An antibody Fv against the ribosomal protein bL21

The target is bL21 from Actinomycetota, a protein of the large ribosomal subunit, and the sequence used here may be one domain of it. The binder is an antibody Fv, a heavy and a light variable domain. No binding was measured at any point: the structures and the effects of every swap are model predictions. Residues are numbered straight along each chain, not by an antibody scheme.

Target sequence: MSDYAVIALAGKQYTVRAGDSLLVDQLPHEAGDSFSPRVLMTGVSGQADLTDGGTVSARVEEHLKGPKLIAFTYRQKKDSKRKRGHRSRLSRITIESIG

Starting binder: VH: EVQLVESGGGLIQPGGSLRLSCAASGLTISNYYMSWVRQAPGKGLEWVSVIRTSGKTYYADSVKGRFTISRDNSKNTLYLQMNSLRAEDTAVYYCARQQVGIVSWGQGTLVTVSS VL: DIQMTQSPSSLSASVGDRVTITCQASQDIITWLNWYQQKPGKAPKLLIYDATLLETGVPSRFSGSGSGTDFTFTISSLQPEDIATYYCQQINSKSWTFGQGTRLEIK

Backbone model:
């Protein structure tokens, strides 16, 4: 019986256990929905062997924006500047089960 | 190995009803969003419906009110009940497992709606 | 629903050419866009998800880019087995609209 998993979300990997809360890039699921992320491996704490093919259930708790970030771009010509505001679009998820 | 096998297609008159089935093996369908996607002959792909892990369902506007997606978890089978069929519903209907996108497709079952 | 507009609708290219297909969404979809390949008589195959991420087993000559409303799919060096129709697909919380498709042929 596995007690942890490595999952992939939007090109990033996370080691998770049931009950974990994560802040990840915004997912295309409604708040309140459960979904199954791609599972790379599962394992039992204290054992060296890993299993691929496990199932993880996660629940999207909320969608939110991170802090505003500002990026500059400069052109070779001295008098040209661009300013863009950016806020990360995020989802908070809870790992419901690892099967 | 994951397999999705559709059945229940055939020829039906406009206004008629059909129920499509998708028997799954190598996966537990209640763990995934499951969907139906159709493709009219010589045309592009059209998403039809999804049932989420929670059991909540969504439909394309073109079928809303006429089609019902459902599943029987004890038989590991997805269904599409199609009522009030129209000629424009003629298509191959694919059962699909969704994860990051559609990662498993069935072979499709043809529905022809014609007088 | 969100409309997805693909360009071009058809395309002929030579083996070794760089091929580019574009997809435009009617509203901001962030990076929630997938690309599929469909060969005649076969079910579609997922190539690219989340706009830029390569699905397992897909050759590295395939790539995707873009965010917001404008997305690009590229084959860096066209191979004979790439003859197919290519589709973009947006995924949001309620509907998953496909583009009209781009038929690719080798000339």
């Amino acid at each position: 019986m596995s007690d942890y998993a490595v999952i992939a979300l939007a090109g990033k990997q996370y080691t998770v256990r049931a009950g974990d809360s994560l802040l990840v890039d915004q997912l295309p699921h409604e708040a309140g929905d459960s979904f199954s992320p791609r599972v790379l491996m599962t394992g039992v704490s204290g054992q060296a062997d890993l299993t691929d093919g496990g199932t993880v259930s996660a629940r999207v708790e909320e969608h939110l924006k991170g802090p505003k970030l500002i990026a500059f771009t400069y052109r070779q010509k001295k008098d040209s500047k661009r300013k863009r505001g950016h806020r990360s679009r995020l989802s908070r998820i809870t790992i419901e089960s690892i099967g | 190995e994951v397999q999705l096998v559709e059945s229940g297609g055939g020829l039906i008159q406009p206004g008629g009803s059909l129920r499509l089935s998708c028997a799954a093996s190598g996966l537990t369908i209640s763990n995934y969003y499951m969907s139906w996607v159709r493709q009219a002959p010589g045309k592009g792909l059209e998403w039809v419906s999804v049932i989420r892990t929670s059991g909540k369902t969504y439909y394309a506007d073109s079928v809303k009110g006429r089609f019902t997606i459902s599943r029987d978890n004890s038989k590991n089978t997805l269904y599409l009940q199609m009522n009030s069929l129209r000629a424009e519903d003629t298509a191959v209907y694919y059962c699909a497992r969704q994860q990051v996108g559609i990662v498993s497709w069935g072979q499709g079952t043809l529905v022809t709606v014609s007088s | 629903d969100i409309q997805m507009t693909q360009s071009p609708s058809s395309l002929s290219a030579s083996v070794g050419d760089r091929v580019t297909i574009t997809c435009q969404a009617s509203q901001d979809i962030i990076t929630w866009l997938n690309w599929y390949q469909q060969k005649p008589g076969k079910a579609p195959k997922l190539l690219i998800y989340d706009a830029t991420l390569l699905e397992t087993g897909v050759p590295s000559r395939f790539s995707g880019s873009g965010s917001g409303t404008d997305f690009t799919f590229t084959i860096s060096s066209l191979q004979p087995e790439d003859i197919a129709t290519y589709y973009c697909q947006q995924i949001n919380s309620k509907s998953w609209t496909f583009g009209q498709g781009t038929r690719l042929e080798i000339k």

The site on the target is chemically mixed. Ala10, Gly11, Leu27 and Pro28 offer nonpolar surface, Glu30 and Asp33 carry negative charge, and Arg38 and Arg89 carry positive charge. His29, Ser34, Phe35, Ser36 and Pro37 fill in between. In the starting model the heavy chain covered the acidic part, with heavy Arg52 forming salt bridges to target Glu30 and Asp33 and heavy Tyr33 hydrogen-bonded to target His29. The light chain covered the nonpolar part, with light Trp32 lying across target Gln26, Leu27 and Pro28, and it reached target Arg89 through light Asp28 and Ile30. Each round below tried one swap on the best design so far.

Round 1. The predicted affinity of the heavy Ser54Asp variant, set against the starting design, came out far behind, so the start was kept. Position 54 is in CDR-H2, where the serine only grazed target Asp33. The model could not place the aspartate variant with confidence, so there are no new contacts to read. A likely reason is charge: the swap brings a negative side chain towards a negative target residue.

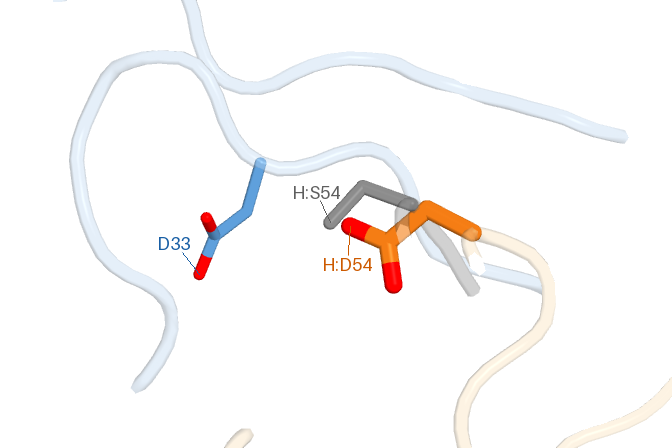
Close-up of heavy Ser54Asp, with the old side chain in gray, the new one in orange and target Asp33 in blue. Throughout, dashed lines are the polar contacts of just the one model drawn; only those that persist from model to model count as bonds in the text.

Round 2. Introducing heavy Val100Asp gave a predicted improvement in binding, and the variant became the best design so far. The position is in CDR-H3. The valine had made only slight contact with target Arg38, whereas the aspartate formed a salt bridge with it. Light Tyr49 also came to rest against Arg38. Opposite charges meeting probably explains much of the gain, since valine has no charge to offer an arginine.

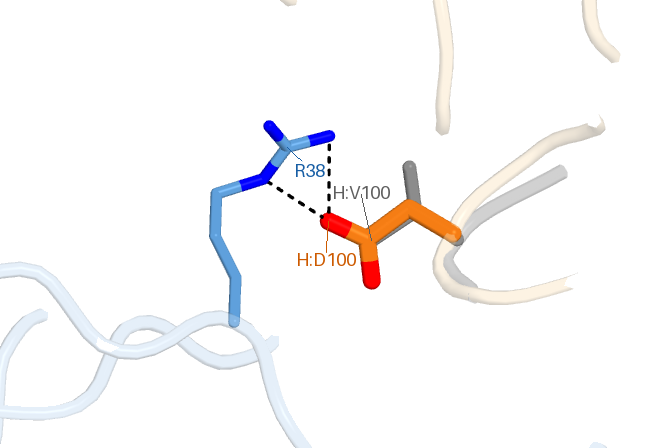
Close-up of heavy Val100Asp beside target Arg38.

Round 3. Basically, light Ser93Leu moved predicted binding nowhere, and the Asp100 design was kept. Light position 93 is in CDR-L3. The serine lay against target His29, and the larger leucine spread over Pro28, His29 and Glu30. That is more contact for no predicted benefit, and the contacts themselves don't say why.

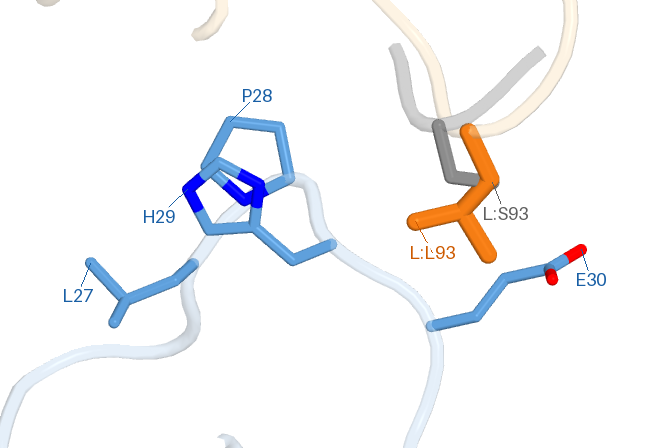
Close-up of light Ser93Leu, with target Leu27, Pro28, His29 and Glu30.

Round 4. Scoring light Ile30Leu suggested essentially unchanged binding to the target, and the swap was not carried forward. In CDR-L1, the isoleucine rested on target Arg89, while the leucine hardly reached it. Elsewhere, light Ile91 settled against target Pro28. Isoleucine and leucine are alike in size and polarity, which may be why so little changed.

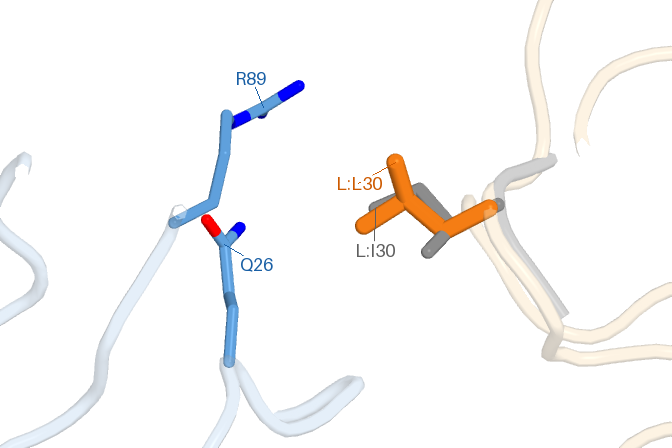
Close-up of light Ile30Leu, with target Gln26 and Arg89.

Round 5. On the matter of heavy Tyr32Phe, predicted binding was about the same, and the best design so far stayed in place. This CDR-H1 swap removes a hydroxyl and keeps the aromatic ring. Both side chains lay against target Ser36, and the model showed no hydrogen bond from the tyrosine to the target. The ring, not the hydroxyl, is probably what matters in this contact.

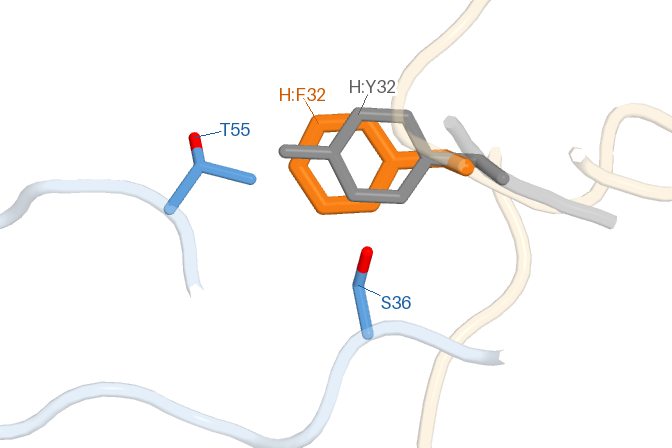
Close-up of heavy Tyr32Phe, with target Ser36 and Thr55.

Round 6. The predicted affinity of the heavy Tyr33Pro variant, set against the best design so far, came out behind, and the tyrosine was kept. Also in CDR-H1, Tyr33 had both stacked against target His29 and hydrogen-bonded to it. Proline made only marginal contact there, and the salt bridge between heavy Arg52 and target Glu30 disappeared as well. Proline has neither an aromatic ring nor a side-chain hydrogen-bonding group, which plausibly accounts for the loss at His29.

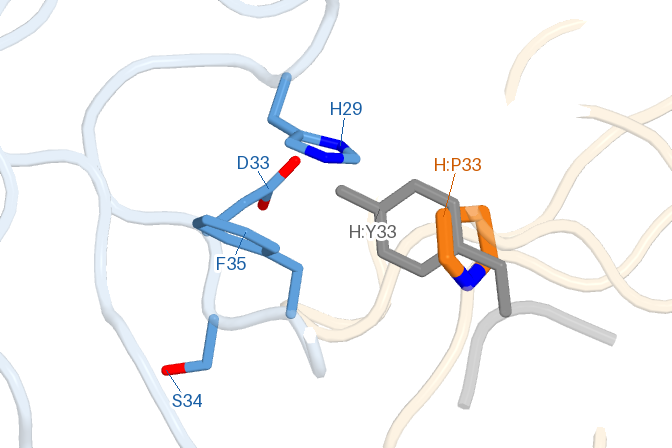
Close-up of heavy Tyr33Pro, with target His29, Asp33, Ser34 and Phe35.

Round 7. Heavy Ser54Asp was tried again, now with heavy Asp100 present, and introducing it gave a predicted decline in binding. The serine stayed. In this design Ser54 had a hydrogen bond to target Asp33, and this time the model did place the replacement: the new aspartate sat close to Asp33 with the same negative charge. Repulsion between the two is the natural inference, and it fits the first attempt too.

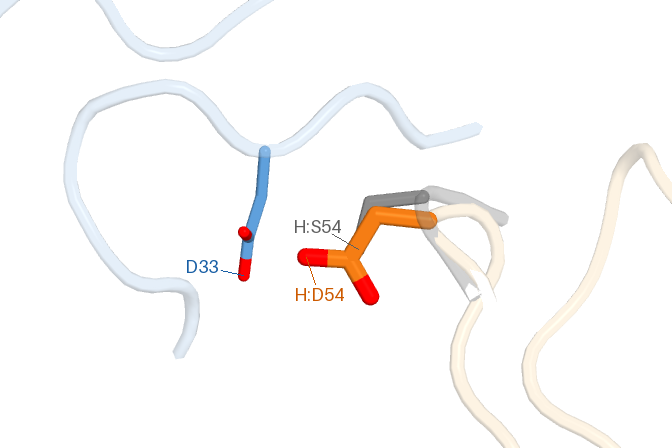
Close-up of heavy Ser54Asp in the Asp100 design, with target Asp33.

Round 8. Basically, heavy Asn31His pushed predicted binding neither up nor down, and asparagine was retained. In CDR-H1, residue 31 used its backbone to hydrogen-bond with target Ser36, and the histidine variant kept that bond. The histidine also touched target Thr55, and light Ile91 again met Pro28. A bond made by the backbone does not depend directly on the side chain, which may be why the swap was tolerated.

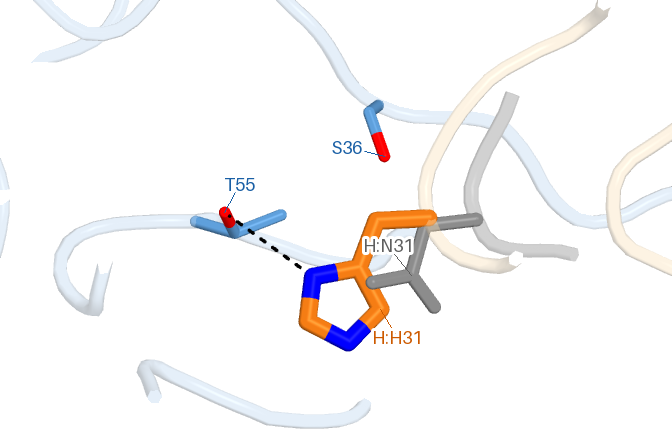
Close-up of heavy Asn31His, with target Ser36 and Thr55.

Round 9. Scoring heavy Asp100Lys suggested much poorer binding to the target, so the aspartate remained. This swap replaced the negative partner of target Arg38 with a positive one. The model gave no trustworthy placement for the variant, so the cause cannot be read from its contacts. Still, losing a salt bridge and setting two positive charges near each other would be expected to hurt.

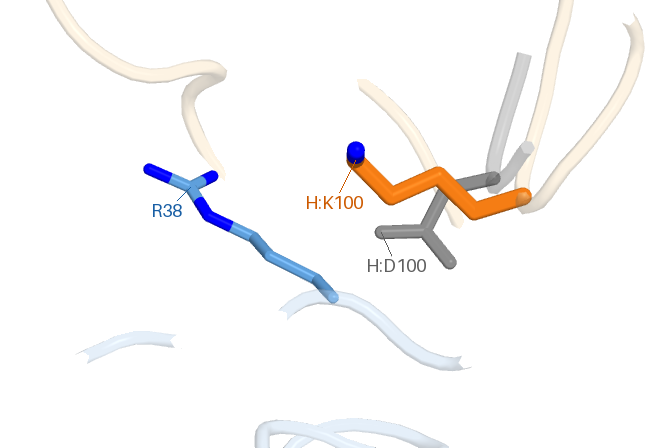
Close-up of heavy Asp100Lys, with target Arg38.

Round 10. On the matter of heavy Asn31Asp, predicted binding was roughly unaffected, and the swap was set aside. As with histidine, the backbone hydrogen bond to target Ser36 survived and the new side chain touched Thr55. Heavy Tyr33 also gained contact with target Phe35, and light Ile91 with Pro28. Neutral or negative, the side chain at 31 seemed to matter little, in keeping with a bond that belongs to the backbone.

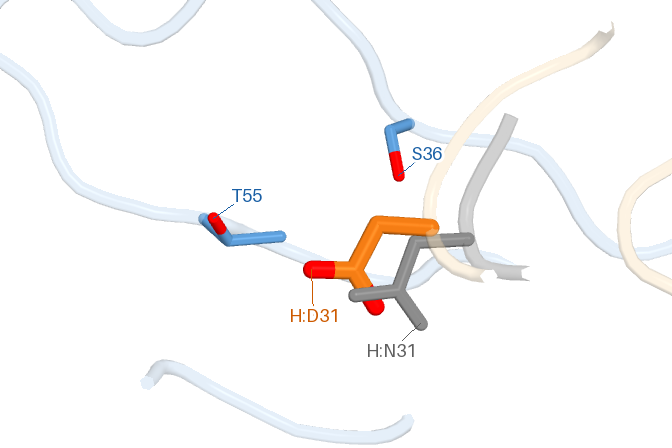
Close-up of heavy Asn31Asp, with target Ser36 and Thr55.

Round 11. The predicted affinity of the heavy Gly101Leu variant, set against the best design so far, came out ahead, and the leucine was carried forward. Glycine 101, in CDR-H3, had no steady contact with the target, while leucine lay against target Pro28. Neighbouring contacts rearranged as well. Heavy Tyr33 exchanged its hydrogen bond to His29 for one to the backbone of Glu30 and now touched Asp33, and heavy Asp100 hydrogen-bonded to His29. Two contacts were lost, the heavy Asn31 bond to Ser36 and the heavy Arg52 salt bridge to Asp33. Nonpolar contact with Pro28 is a likely source of the gain, but the rearrangement may share in it.

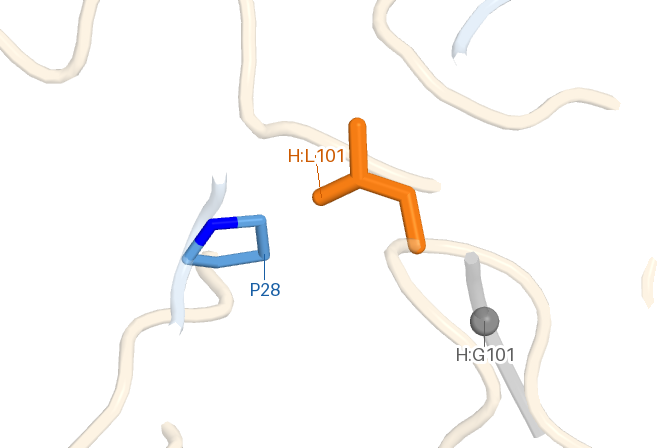
Close-up of heavy Gly101Leu, with the old binder laid onto the new pose and target Pro28 shown.

Round 12. Introducing light Ile30Asp gave a predicted decline in binding, and isoleucine was kept. The aspartate hardly met target Arg89, despite having the opposite charge, and a new hydrogen bond from light Thr56 to target Arg38 did not make up for the change. Leucine had also lost most of its contact with Arg89 here, at no predicted cost, so lost contact alone is a poor explanation. The difference may be polarity: a charged side chain with no partner fits less well than a nonpolar one.

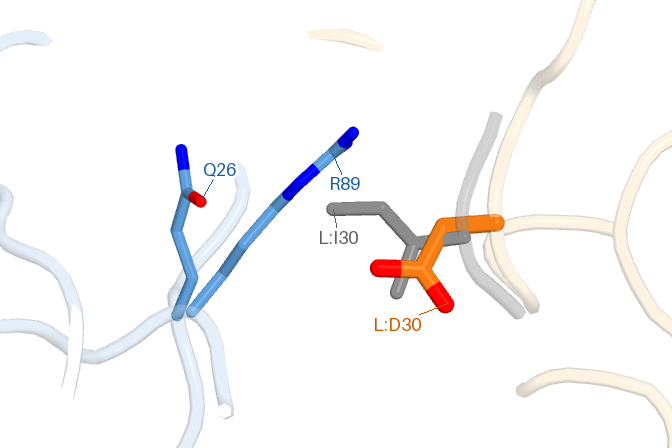
Close-up of light Ile30Asp, with target Gln26 and Arg89.

Round 13. Basically, light Asn92Thr left predicted binding about where it was, and the asparagine stayed. In CDR-L3, both residues only brushed target Pro28. With so little contact before or after, a swap between two small polar side chains had little to alter.

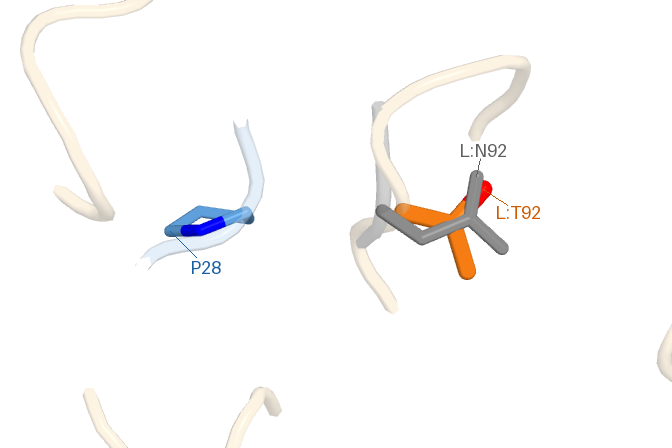
Close-up of light Asn92Thr, with target Pro28.

Round 14. Scoring light Trp32Tyr suggested far poorer binding to the target, and the tryptophan was kept. In CDR-L1, tyrosine preserved the side-chain hydrogen bond to the backbone of Gln26 and still lay on Leu27 and Pro28, but its contact with the Gln26 side of the patch was gone. Some heavy-chain contacts shifted too, with gains as well as losses. Tyrosine's smaller aromatic surface is a reasonable partial cause, though the contacts don't fully explain so large a drop.

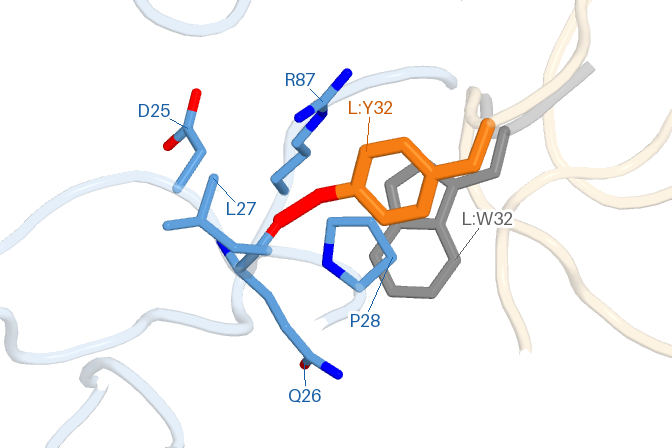
Close-up of light Trp32Tyr, with target Asp25, Gln26, Leu27, Pro28 and Arg87.

Round 15. On the matter of heavy Tyr33Asp, predicted binding suffered badly, and the tyrosine held its place. It had been touching target His29 and Asp33, with hydrogen bonds to Asp33 and to the backbone of Glu30. Aspartate only skimmed His29. Heavy Arg52 regained its salt bridge to Asp33 and heavy Lys56 formed one with Glu30, yet these did not rescue the variant. The swap gives up an aromatic ring and adds negative charge near two acidic residues, which probably explains the result.

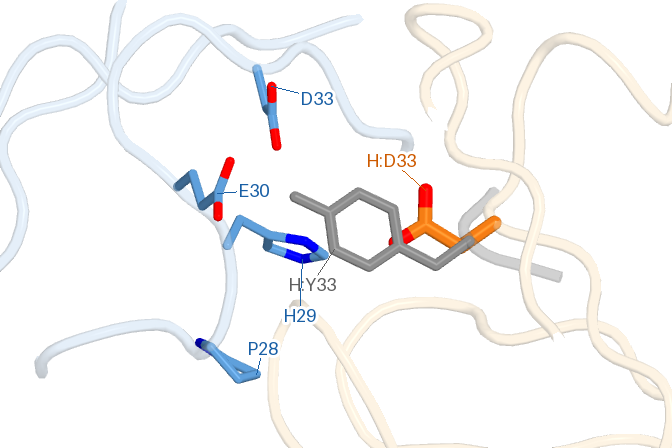
Close-up of heavy Tyr33Asp, with target Pro28, His29, Glu30 and Asp33.

Round 16. The predicted affinity of the heavy Leu101Asn variant, set against the best design so far, came out behind, and leucine was retained. Asparagine still touched target Pro28. Heavy Gln98 even gained a hydrogen bond to the backbone of Pro28, and heavy Asp100 met Phe35. A plausible reason for the decline is that a polar side chain suits the nonpolar proline less well than leucine does.

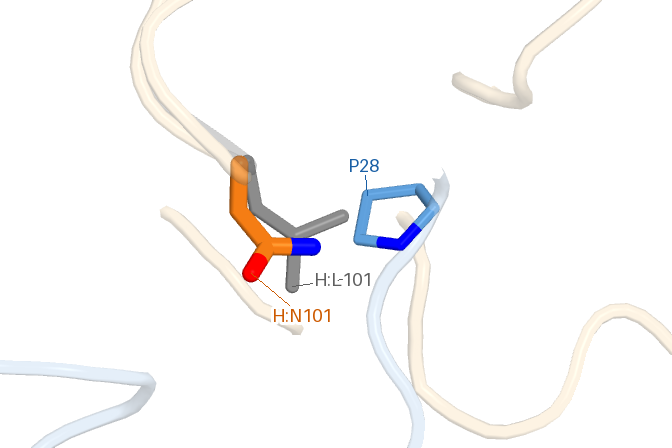
Close-up of heavy Leu101Asn, with target Pro28.

Round 17. Introducing heavy Leu101Lys gave a large predicted decline in binding, and the leucine stayed again. No reliable placement came out of the model, so its contacts cannot settle the cause. The inference from chemistry is that a positively charged side chain is a poor replacement for leucine against Pro28.

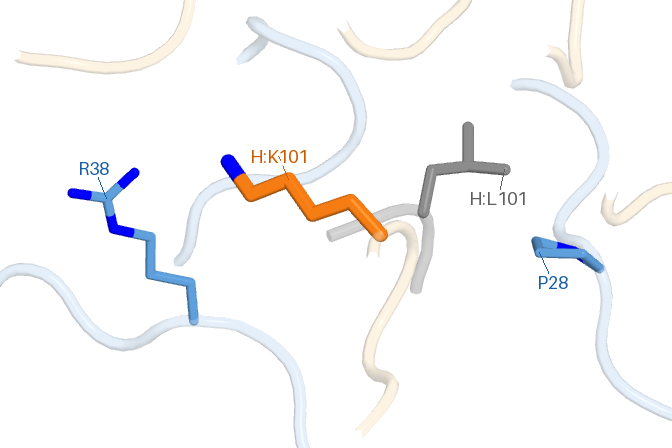
Close-up of heavy Leu101Lys, with the variant laid onto the earlier design's pose and target Pro28 and Arg38 shown.

Round 18. Basically, heavy Arg52Asp pushed predicted binding sharply downward, and the arginine was kept. In CDR-H2, Arg52 lay against target Glu30 and formed a salt bridge with it. The aspartate variant could not be placed with confidence. Reversing the charge would remove that salt bridge and put a negative group near Glu30 and Asp33, a likely reason for the drop.

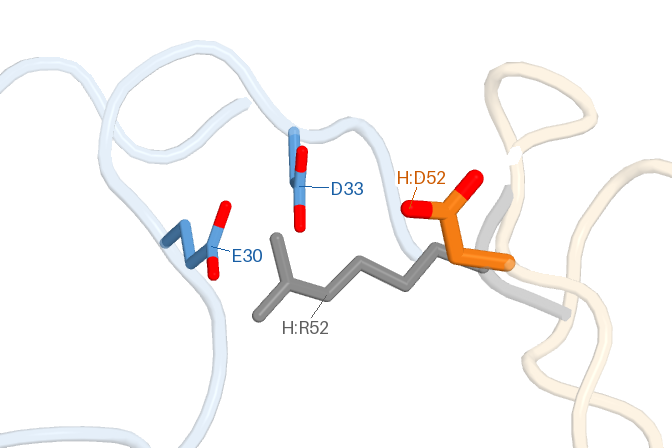
Close-up of heavy Arg52Asp, with target Glu30 and Asp33.

The best design overall was the one from round 11, which carries heavy Val100Asp and heavy Gly101Leu. Its predicted binding was far better than that of the start, and the model was confident in its interface.

Final binder: VH: EVQLVESGGGLIQPGGSLRLSCAASGLTISNYYMSWVRQAPGKGLEWVSVIRTSGKTYYADSVKGRFTISRDNSKNTLYLQMNSLRAEDTAVYYCARQQDLIVSWGQGTLVTVSS VL: DIQMTQSPSSLSASVGDRVTITCQASQDIITWLNWYQQKPGKAPKLLIYDATLLETGVPSRFSGSGSGTDFTFTISSLQPEDIATYYCQQINSKSWTFGQGTRLEIK

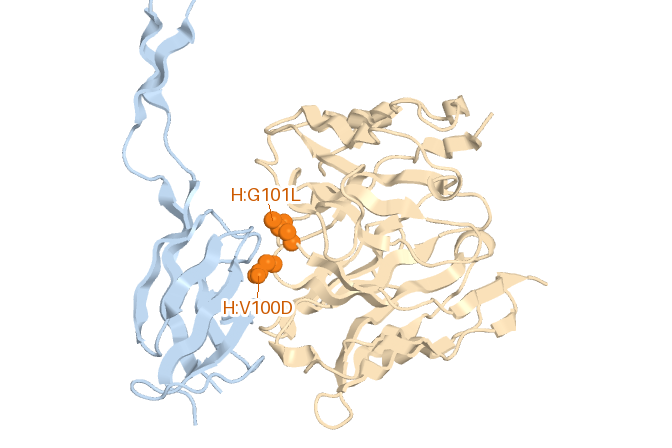
The whole final complex, with the target in pale blue, the binder in pale orange and the side chains that differ from the start as orange spheres.

What does this target want from a binder? The predictions favor matching each part of the site in kind. Facing the acidic pair Glu30 and Asp33, they favor arginine at heavy 52 and a small neutral serine at heavy 54; aspartate did worse at both. Heavy 33 wants tyrosine, since proline and aspartate each lost ground. Near Arg38, heavy 100 favors a negative side chain: aspartate beat valine, and lysine fell far behind.

Over the nonpolar patch, light 32 favors the broad ring of tryptophan, and even tyrosine was a costly substitute. Heavy 101 favors leucine against Pro28, ahead of glycine, asparagine and lysine, though part of its gain may come from the contacts that shifted with it. Light 30 accepts isoleucine or leucine but not aspartate.

Other positions look forgiving in the changes tried: heavy 31, heavy 32 as long as the ring remains, and light 92 and 93. Several contacts in the final model were never tested by a swap, including light Asp28 with target Arg89, light Leu53 on Ala10 and Gly11, and heavy Thr53 and Gln99 with the target backbone, so their weight is unknown. Above all, the predictions advise against negative charge near Glu30 and Asp33, positive charge near Arg38, and polar or charged replacements for the leucine over Pro28.